# Side-chain preferences of a minibinder against a BTB domain-containing protein

The target is a BTB domain-containing protein from *Caenorhabditis remanei*.

Target sequence: MTQPGPSSSSKKTDAPKFDGSDPRLFDAVVQVEKRKFFVKKNVLAEHSKEFYNTFFVEKKTSTTESPIVLDDWRAKDFQNFLEVINGYTNINDHNVVSVIHMARLLECERLQKRCLTHMMVESNESPKKRLQWAFDLELKKLKIKVLSEIKTIEQLKTVMPSSDVSTYGPEDTFLLFEKSLDVQGIRKKVLPP

Starting minibinder: MFEVEYKVLGLTYTIKYPDNEKGWRLGFEIFKTGVDAQAKIEEAESPEEVLKIIEEANEKVKKLVKDALGIDVEPEVSYKEILELVR

Backbone model:
Amino acid sequence: MTQPGPSSSSKKTDAPKFDGSDPRLFDAVVQVEKRKFFVKKNVLAEHSKEFYNTFFVEKKTSTTESPIVLDDWRAKDFQNFLEVINGYTNINDHNVVSVIHMARLLECERLQKRCLTHMMVESNESPKKRLQWAFDLELKKLKIKVLSEIKTIEQLKTVMPSSDVSTYGPEDTFLLFEKSLDVQGIRKKVLPP
Amino acid sequence: MFEVEYKVLGLTYTIKYPDNEKGWRLGFEIFKTGVDAQAKIEEAESPEEVLKIIEEANEKVKKLVKDALGIDVEPEVSYKEILELVR
């Protein structure tokens, strides 16, 4: 049981803490919930229009005693965001929803597109999960992509809601309706006025 | 306004409906009714149970149409398709 190879898992030690332990690695302090994140302005501003404005247009300063506070956000979501933009991890099925939420709030257009690309062509999640992402996050391109992959009744059955669809808006209802006709080979016959 | 022929378990409903959210929802609920009924048929243990499932699906489709459009519909019945389902 004491084989050296299986103990090489280092997941915990790979995650940076952004805790200010090396003063050469930060020049700003951001607080989310009760946690302070020690970050680099240029990394944040390169990805986020919101932080570019804060750091280089408004020239807002921050310290441990007077951090920039992000209200109503989860520290875990900000941690995930920082890990991705600093290159410690890639977008994956476990972090993509967390990261796209942060990317939207912080106006990170390139990161939003990267999250969408992952959901559209790189994810290992089921078509049902990907469609749920598309509806919940209002990602029209993802809706179209996932539905285009559905060719049969059985495939549509695997992604359709198991419960009442009355909670979906008109656009999502239309897309589900049109696909249901498509997989059945049913054509609409437009009637004269 | 357009017309669609929906097929549910050997029953064919020809329905005229508006191209709006109400019609889209109706059409999808009819599809779902057929999918749910087919799943029950796959677990059925007798021809009598299959026929009951088909009748229940028919009643649900008629109710959906009545509730959405205010009209009464009767399906065209495919005897061949129903016999295949009860095997």

All structures and binding effects described here come from computation rather than measurement.

## The first strands and helix 1

The first candidate is Lys7→Tyr/Phe31→Gln. Binder Lys7, on strand 1, only grazes target Gln184, while Phe31, on helix 1, rests against target Ile153, Leu156, Ser180, Val183 and Gln184. We would expect this variant to bind far more weakly than the starting design, which remains the incumbent. No reliable model of the complex emerges, but a polar amide plausibly suits this partly hydrophobic patch poorly.

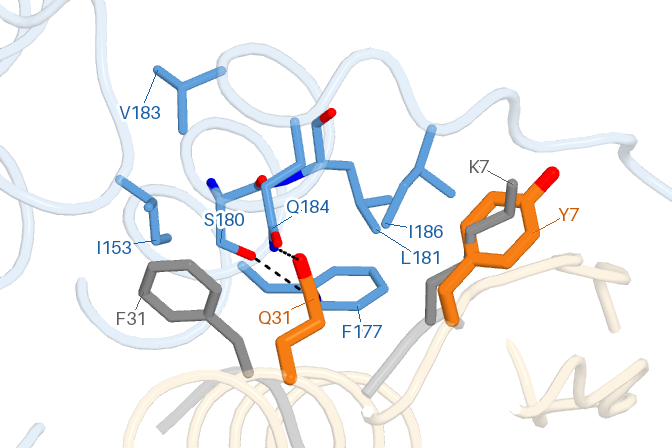
Phe31→Gln/Lys7→Tyr near target Ile153, Ser180 and Gln184, with old side chains gray, new ones orange and target residues blue. In every panel, a dashed line is a polar contact in that particular model; the text counts only contacts that most of the models share.

In Phe2→Trp/Lys16→Leu, the original phenylalanine on strand 1 touches target Phe177 and Lys188, and the lysine on strand 2 touches target Leu191. The candidate is predicted to be affinity-reducing and is dropped. Leu16 keeps its contact, whereas Trp2 exchanges target Phe177 for Val190, perhaps because the larger ring cannot settle in the same space.

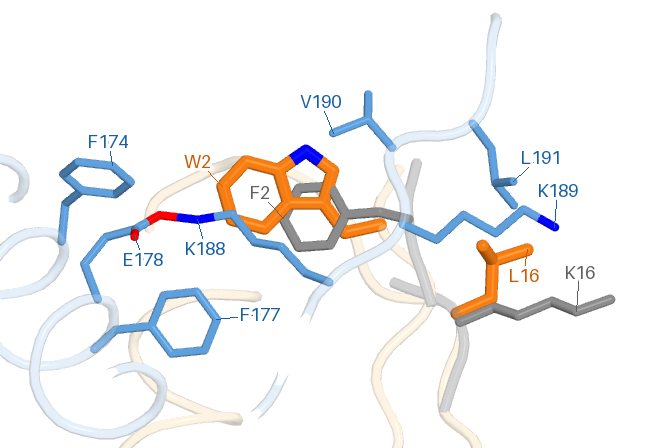
Phe2→Trp/Lys16→Leu with target Phe177, Lys188, Val190 and Leu191.

Glu5→Lys/Phe31→Met alters a strand 1 residue that skims target Ile186, along with the ring beside target Ile153 and Leu156. The computed consequence is weakened binding, so the incumbent stands. Met31 misses target Val183, and binder Arg25 loses hydrogen bonds to target Val165 and Thr173. A flexible chain may fill the patch less well than a ring.

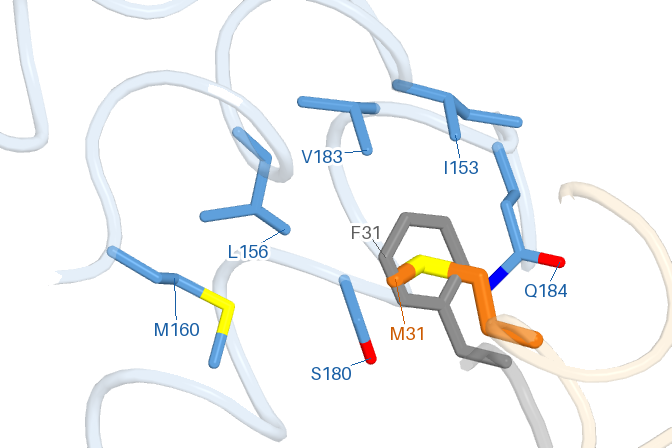
Phe31→Met with target Ile153, Leu156, Ser180 and Val183.

Glu3→Lys/Arg25→Tyr edits two hydrogen-bonding residues: Glu3 pairs backbone to backbone with target Lys189, and Arg25, on helix 1, bonds to target Thr173 and the backbone of Val165 and Tyr168. The change seems to hurt predicted binding and is discarded. Lys3 preserves the pairing, but Tyr25 merely leans on target Val165 and Ser166, making the lost arginine bonds the likelier cause.

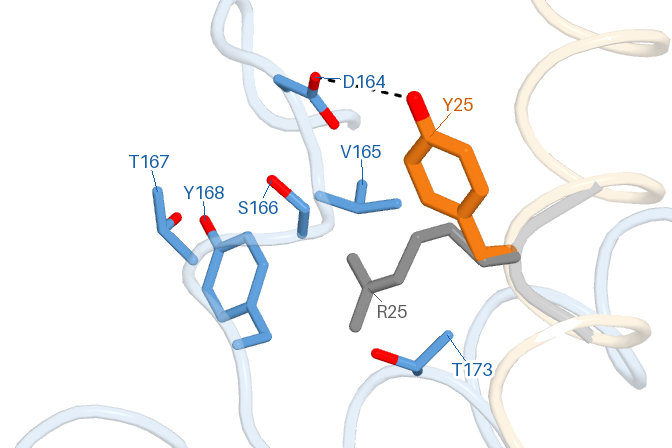
Arg25→Tyr with target Val165, Ser166, Tyr168 and Thr173.

Phe2→Ile/Val35→Ala shrinks the side chain against target Phe177 and Lys188, and another, on helix 1, against target Lys157. We would expect stronger binding than the incumbent's, and both edits are carried forward. Ile2 keeps its neighbours and adds target Val190. Ala35 still touches target Lys157, which now forms a salt bridge with binder Asp36, although binder Arg25 retains only its bond to target Tyr168. Isoleucine may fit more closely, or alanine may leave room for the bridge; their contributions cannot be separated.

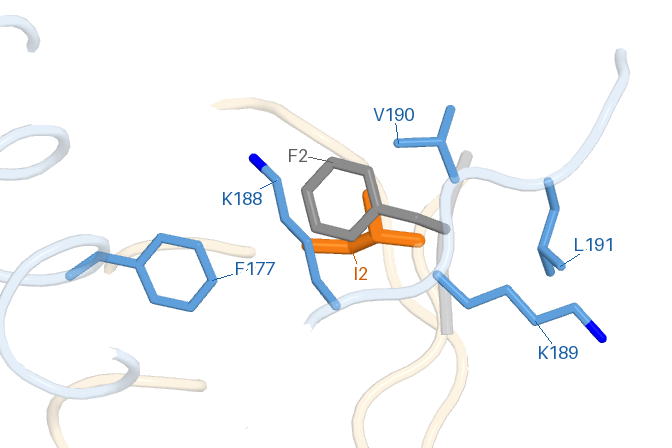
Phe2→Ile with target Phe177, Lys188 and Val190.

## Along helix 1 and around the periphery

Glu21→Phe/Glu42→Lys edits opposite ends of helix 1, where Glu21 touches target Pro170 and Glu42 has no lasting partner. The prediction classes this candidate as affinity-enhancing, and it becomes the incumbent. Phe21 spreads over target Gly169, Pro170 and Thr173, and Lys42 forms a salt bridge with target Glu154. Added burial, complementary charge or both presumably outweigh losses elsewhere, including the contact of binder Phe31 with target Val183.

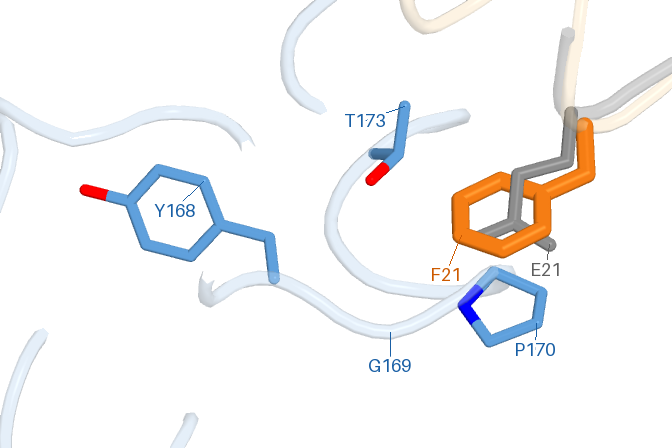
Glu21→Phe with target Gly169, Pro170 and Thr173.

Trp24→His/Ala39→Glu also lies within helix 1. Trp24 sits against target Thr173, Phe174 and Phe177, while Ala39 scarcely reaches target Lys157. The modelled consequence is preserved binding, and the incumbent is retained. His24 meets the same residues as tryptophan, and Glu39 forms a salt bridge with target Lys157. That bridge may add little because binder Asp36 already pairs with this lysine.

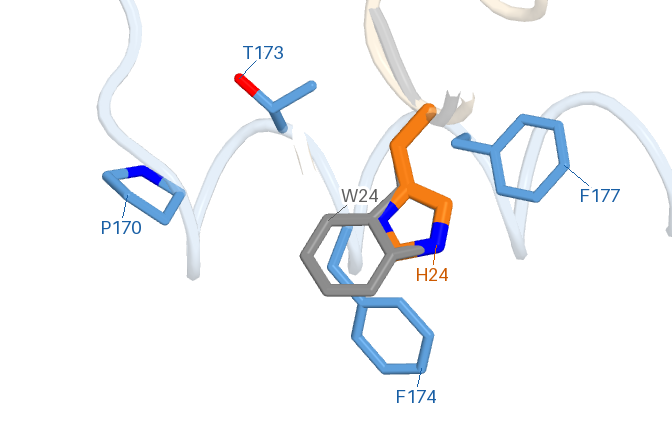
Trp24→His with target Thr173, Phe174 and Phe177.

Trp24→His/Lys63→Ala combines the same ring replacement with an edit on helix 2, where Lys63 makes no sustained target contact. The change seems to do essentially nothing to predicted binding and is not adopted. His24 again reproduces the tryptophan's contacts, suggesting that the smaller ring suffices without help from Glu39.

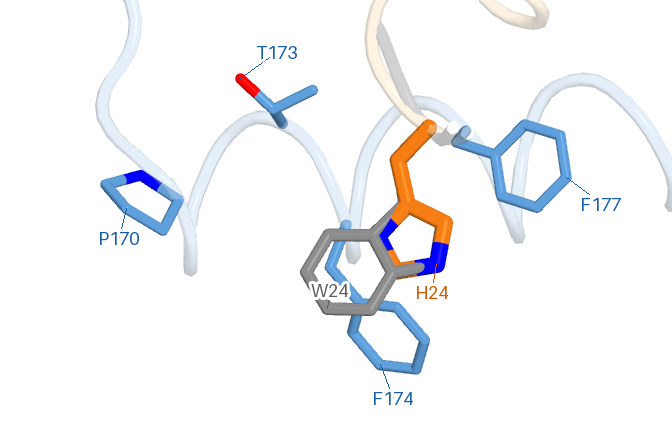
Trp24→His beside target Pro170, Thr173, Phe174 and Phe177.

In Met1→Val/Ala35→Asp, the original methionine touches target Leu191 and shares a backbone hydrogen bond with it, while the alanine abuts target Lys157. We would expect much weaker binding than the incumbent's, so neither edit is kept. Val1 behaves like methionine. Asp35 gains a salt bridge to target Lys157 but approaches the like charge of target Glu154, and binder Phe28 loses target Leu156 and Phe177. Repulsion, or the cost of burying a carboxylate, may displace the helix.

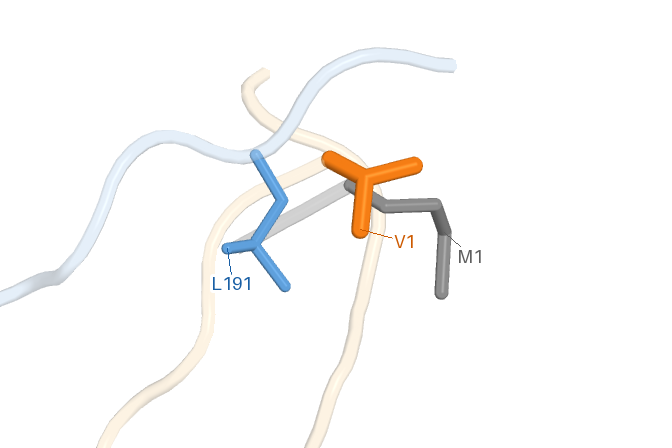
Met1→Val with target Leu191.

Trp24→His/Val86→Ala changes the ring facing target Thr173, Phe174 and Phe177, plus a helix 3 valine with no stable target contact. It is classed as affinity-neutral in the prediction, leaving the incumbent in place. His24 holds the same neighbours and Ala86 acquires none, so the interface appears undisturbed.

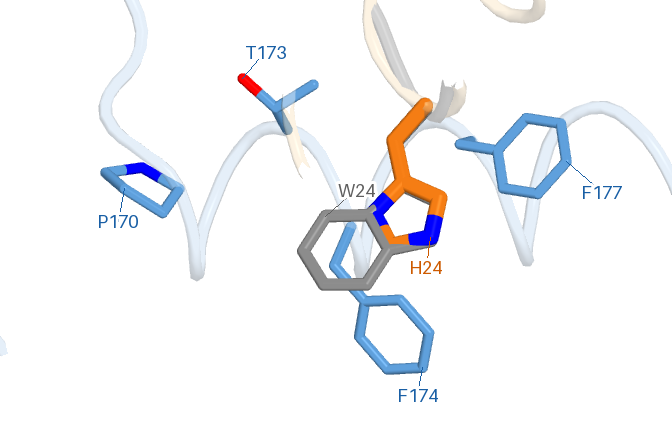
Trp24→His near target Thr173, Phe174 and Phe177.

Glu45→Lys/Lys63→Ala edits a loop residue and a helix 2 residue, neither of which steadily engages the target. The predicted consequence is preserved binding, and the incumbent stays. The replacements find no partners either, which probably explains why their altered charge matters little.

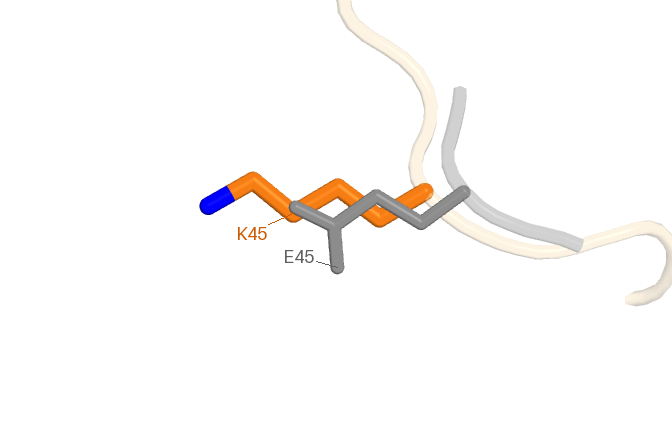
Glu45→Lys, with no target residue near enough to be drawn.

## The central face of helix 1 and the accompanying strands

Arg25→Lys/Phe31→Met comes next. In the incumbent, Arg25 hydrogen-bonds to the backbone of target Ser166 and Tyr168, and Phe31 contacts target Ile153, Leu156, Ser180 and Gln184. The change seems to hurt modelled binding severely and is rejected. Lys25 only touches target Val165, and Met31 loses target Leu156. Positive charge alone apparently cannot replace arginine's spread of hydrogen-bond donors, although methionine may share the blame.

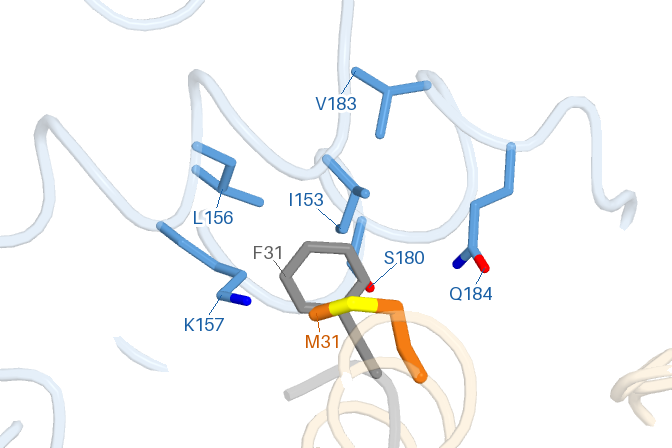
Phe31→Met with target Ile153, Leu156, Ser180 and Gln184.

Tyr6→Met/Ala35→Phe replaces a strand 1 tyrosine that brushes target Phe177, Leu181 and Ile186, and the alanine beside target Lys157. We would expect weaker binding, and the incumbent is unchanged. Met6 grazes only target Leu181, while Phe35 additionally reaches target Ile153 and Met160. However, binder Phe28 loses target Leu156, and binder Asp19 loses its salt bridge to target Lys188. The bulky ring may win local contacts at the expense of the overall fit.

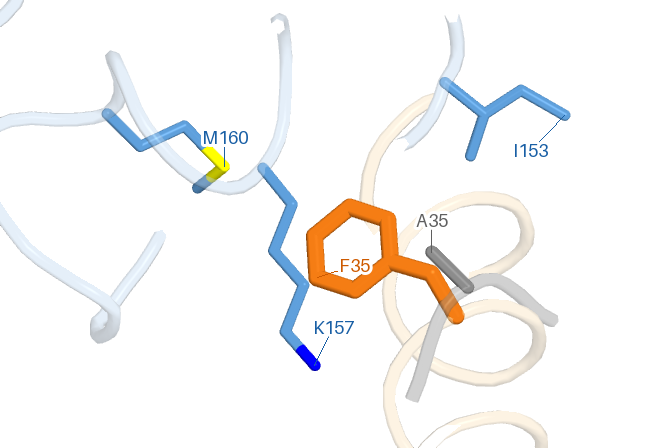
Ala35→Phe with target Ile153, Lys157 and Met160.

Trp24→Asn/Asp36→Leu edits the ring against target Thr173, Phe174 and Phe177 and the aspartate paired with target Lys157. The candidate is predicted to be strongly affinity-reducing and is set aside. Neither new residue holds a lasting contact, and binder Tyr17 parts from target Phe177. Losing both ring packing and a salt bridge probably accounts for the size of the effect.

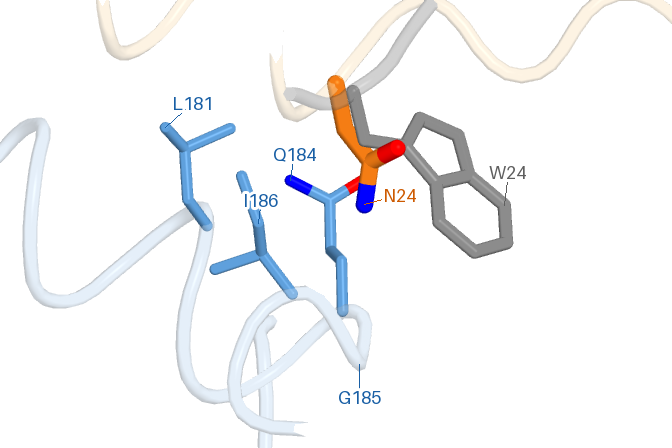
Trp24→Asn, with the old binder laid onto the new pose, near target Leu181, Gln184 and Ile186.

Lys16→Ile/Ala35→Ile places isoleucine at positions that touch target Leu191 and Lys157, respectively. The computed consequence is weakened binding, and both edits are dropped. Those contacts persist, but binder Asp36 no longer bridges to target Lys157. The bridge is also absent in the starting design with Val35, so a β-branched side chain here may obstruct it.

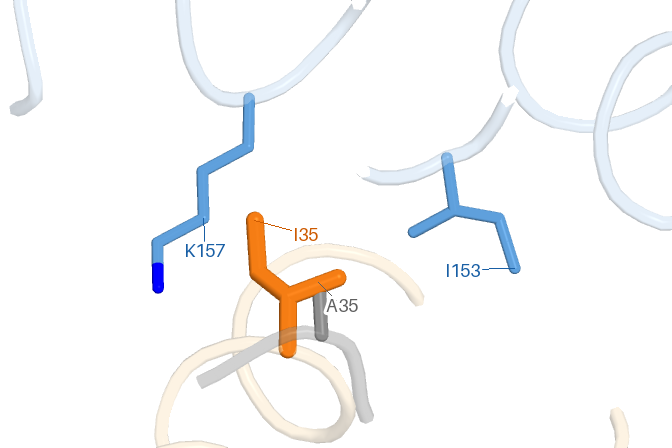
Ala35→Ile with target Ile153 and Lys157.

Phe21→Tyr/Trp24→Tyr changes the rings that together cover target Gly169, Pro170, Thr173, Phe174 and Phe177. The change seems to hurt predicted binding greatly and is not retained. Tyr21 hydrogen-bonds to the backbone of target Tyr168 but leaves Gly169, and Tyr24 loses target Thr173. Binder Arg25 also loses its bond to target Ser166. Accommodating the hydroxyl groups may shift the helix, so aromatic character alone seems insufficient.

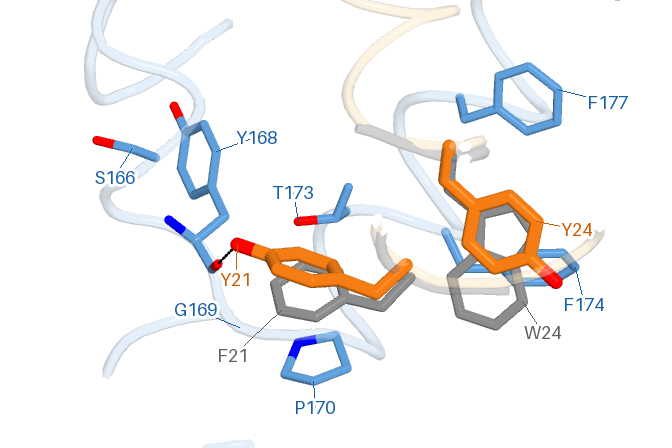
Phe21→Tyr/Trp24→Tyr with target Tyr168, Pro170, Thr173 and Phe177.

In Glu5→Lys/Arg25→Met, the original glutamate lightly touches target Ile186, and the arginine bonds to the target backbone at Ser166 and Tyr168. We would expect weaker binding than that of the incumbent, which stands. Lys5 remains marginal, and Met25 rests on target Ser166 without hydrogen bonding. As with tyrosine and lysine at this position, the missing backbone bonds are a likely cause.

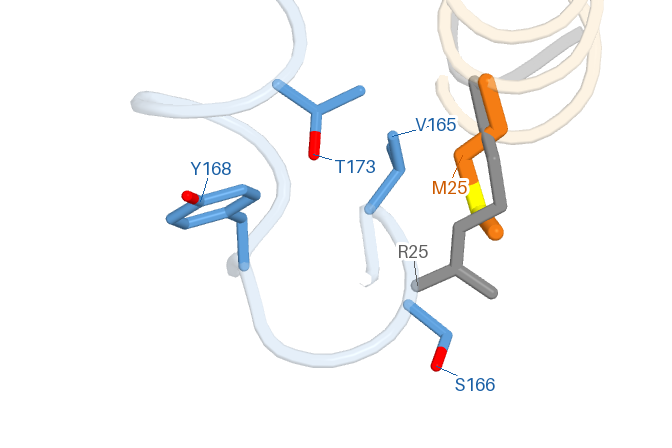
Arg25→Met with target Val165, Ser166 and Tyr168.

Glu5→Val/Trp24→Met alters the same glutamate near target Ile186 and the ring on target Thr173, Phe174 and Phe177. The prediction classes it as strongly affinity-reducing, and it is discarded. Val5 still only skims the target, Met24 loses target Thr173, and binder Tyr17 and Phe28 both lose target Phe177. A flexible chain at position 24 may fail to support the surrounding aromatic cluster.

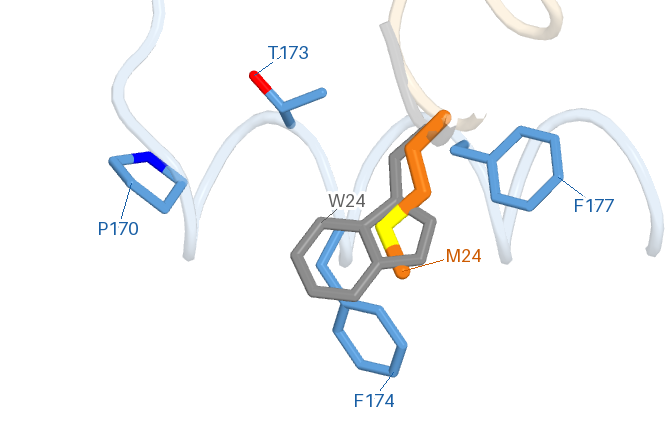
Trp24→Met with target Thr173, Phe174 and Phe177.

## The interface as a whole

The best design overall is Phe2→Ile/Glu21→Phe/Val35→Ala/Glu42→Lys. It is predicted to bind more strongly than the starting design, and its interface is modelled with confidence.

Final sequence: MIEVEYKVLGLTYTIKYPDNFKGWRLGFEIFKTGADAQAKIKEAESPEEVLKIIEEANEKVKKLVKDALGIDVEPEVSYKEILELVR

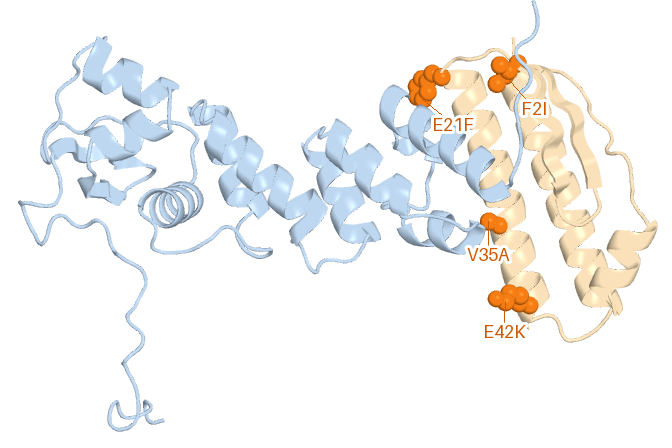
The final complex, with the target pale blue, the binder pale orange and side chains that differ from the start as orange spheres.

Because every candidate carries two edits, preferences at single positions remain inferences. The predictions favor a helix 1 that presents rings to the target's hydrophobic surface: Phe21 over target Pro170, Trp24 against target Thr173, Phe174 and Phe177, and Phe31 against target Ile153 and Leu156. Binder Phe28, never edited, lies at the centre and loses contacts in many of the poorer candidates. Histidine serves about as well as tryptophan at position 24, perhaps because both have a five-membered, nitrogen-containing ring and both reach target Thr173.

Around this core, the predictions favor arginine at binder position 25 to hydrogen-bond with the target's loop backbone, a small alanine at 35, and Asp36 and Lys42 opposite target Lys157 and Glu154. At the binder's N-terminus, they favor isoleucine at position 2, flanked by backbone pairing with target Lys189 and Leu191.

They disfavor bulk or negative charge at binder position 35, glutamine or methionine at 31, asparagine, methionine or tyrosine at 24, tryptophan at 2, and every tested replacement of Arg25. Edits that stay clear of the target offer no predicted gain, and a new local contact is no guarantee of improvement when the central rings lose theirs.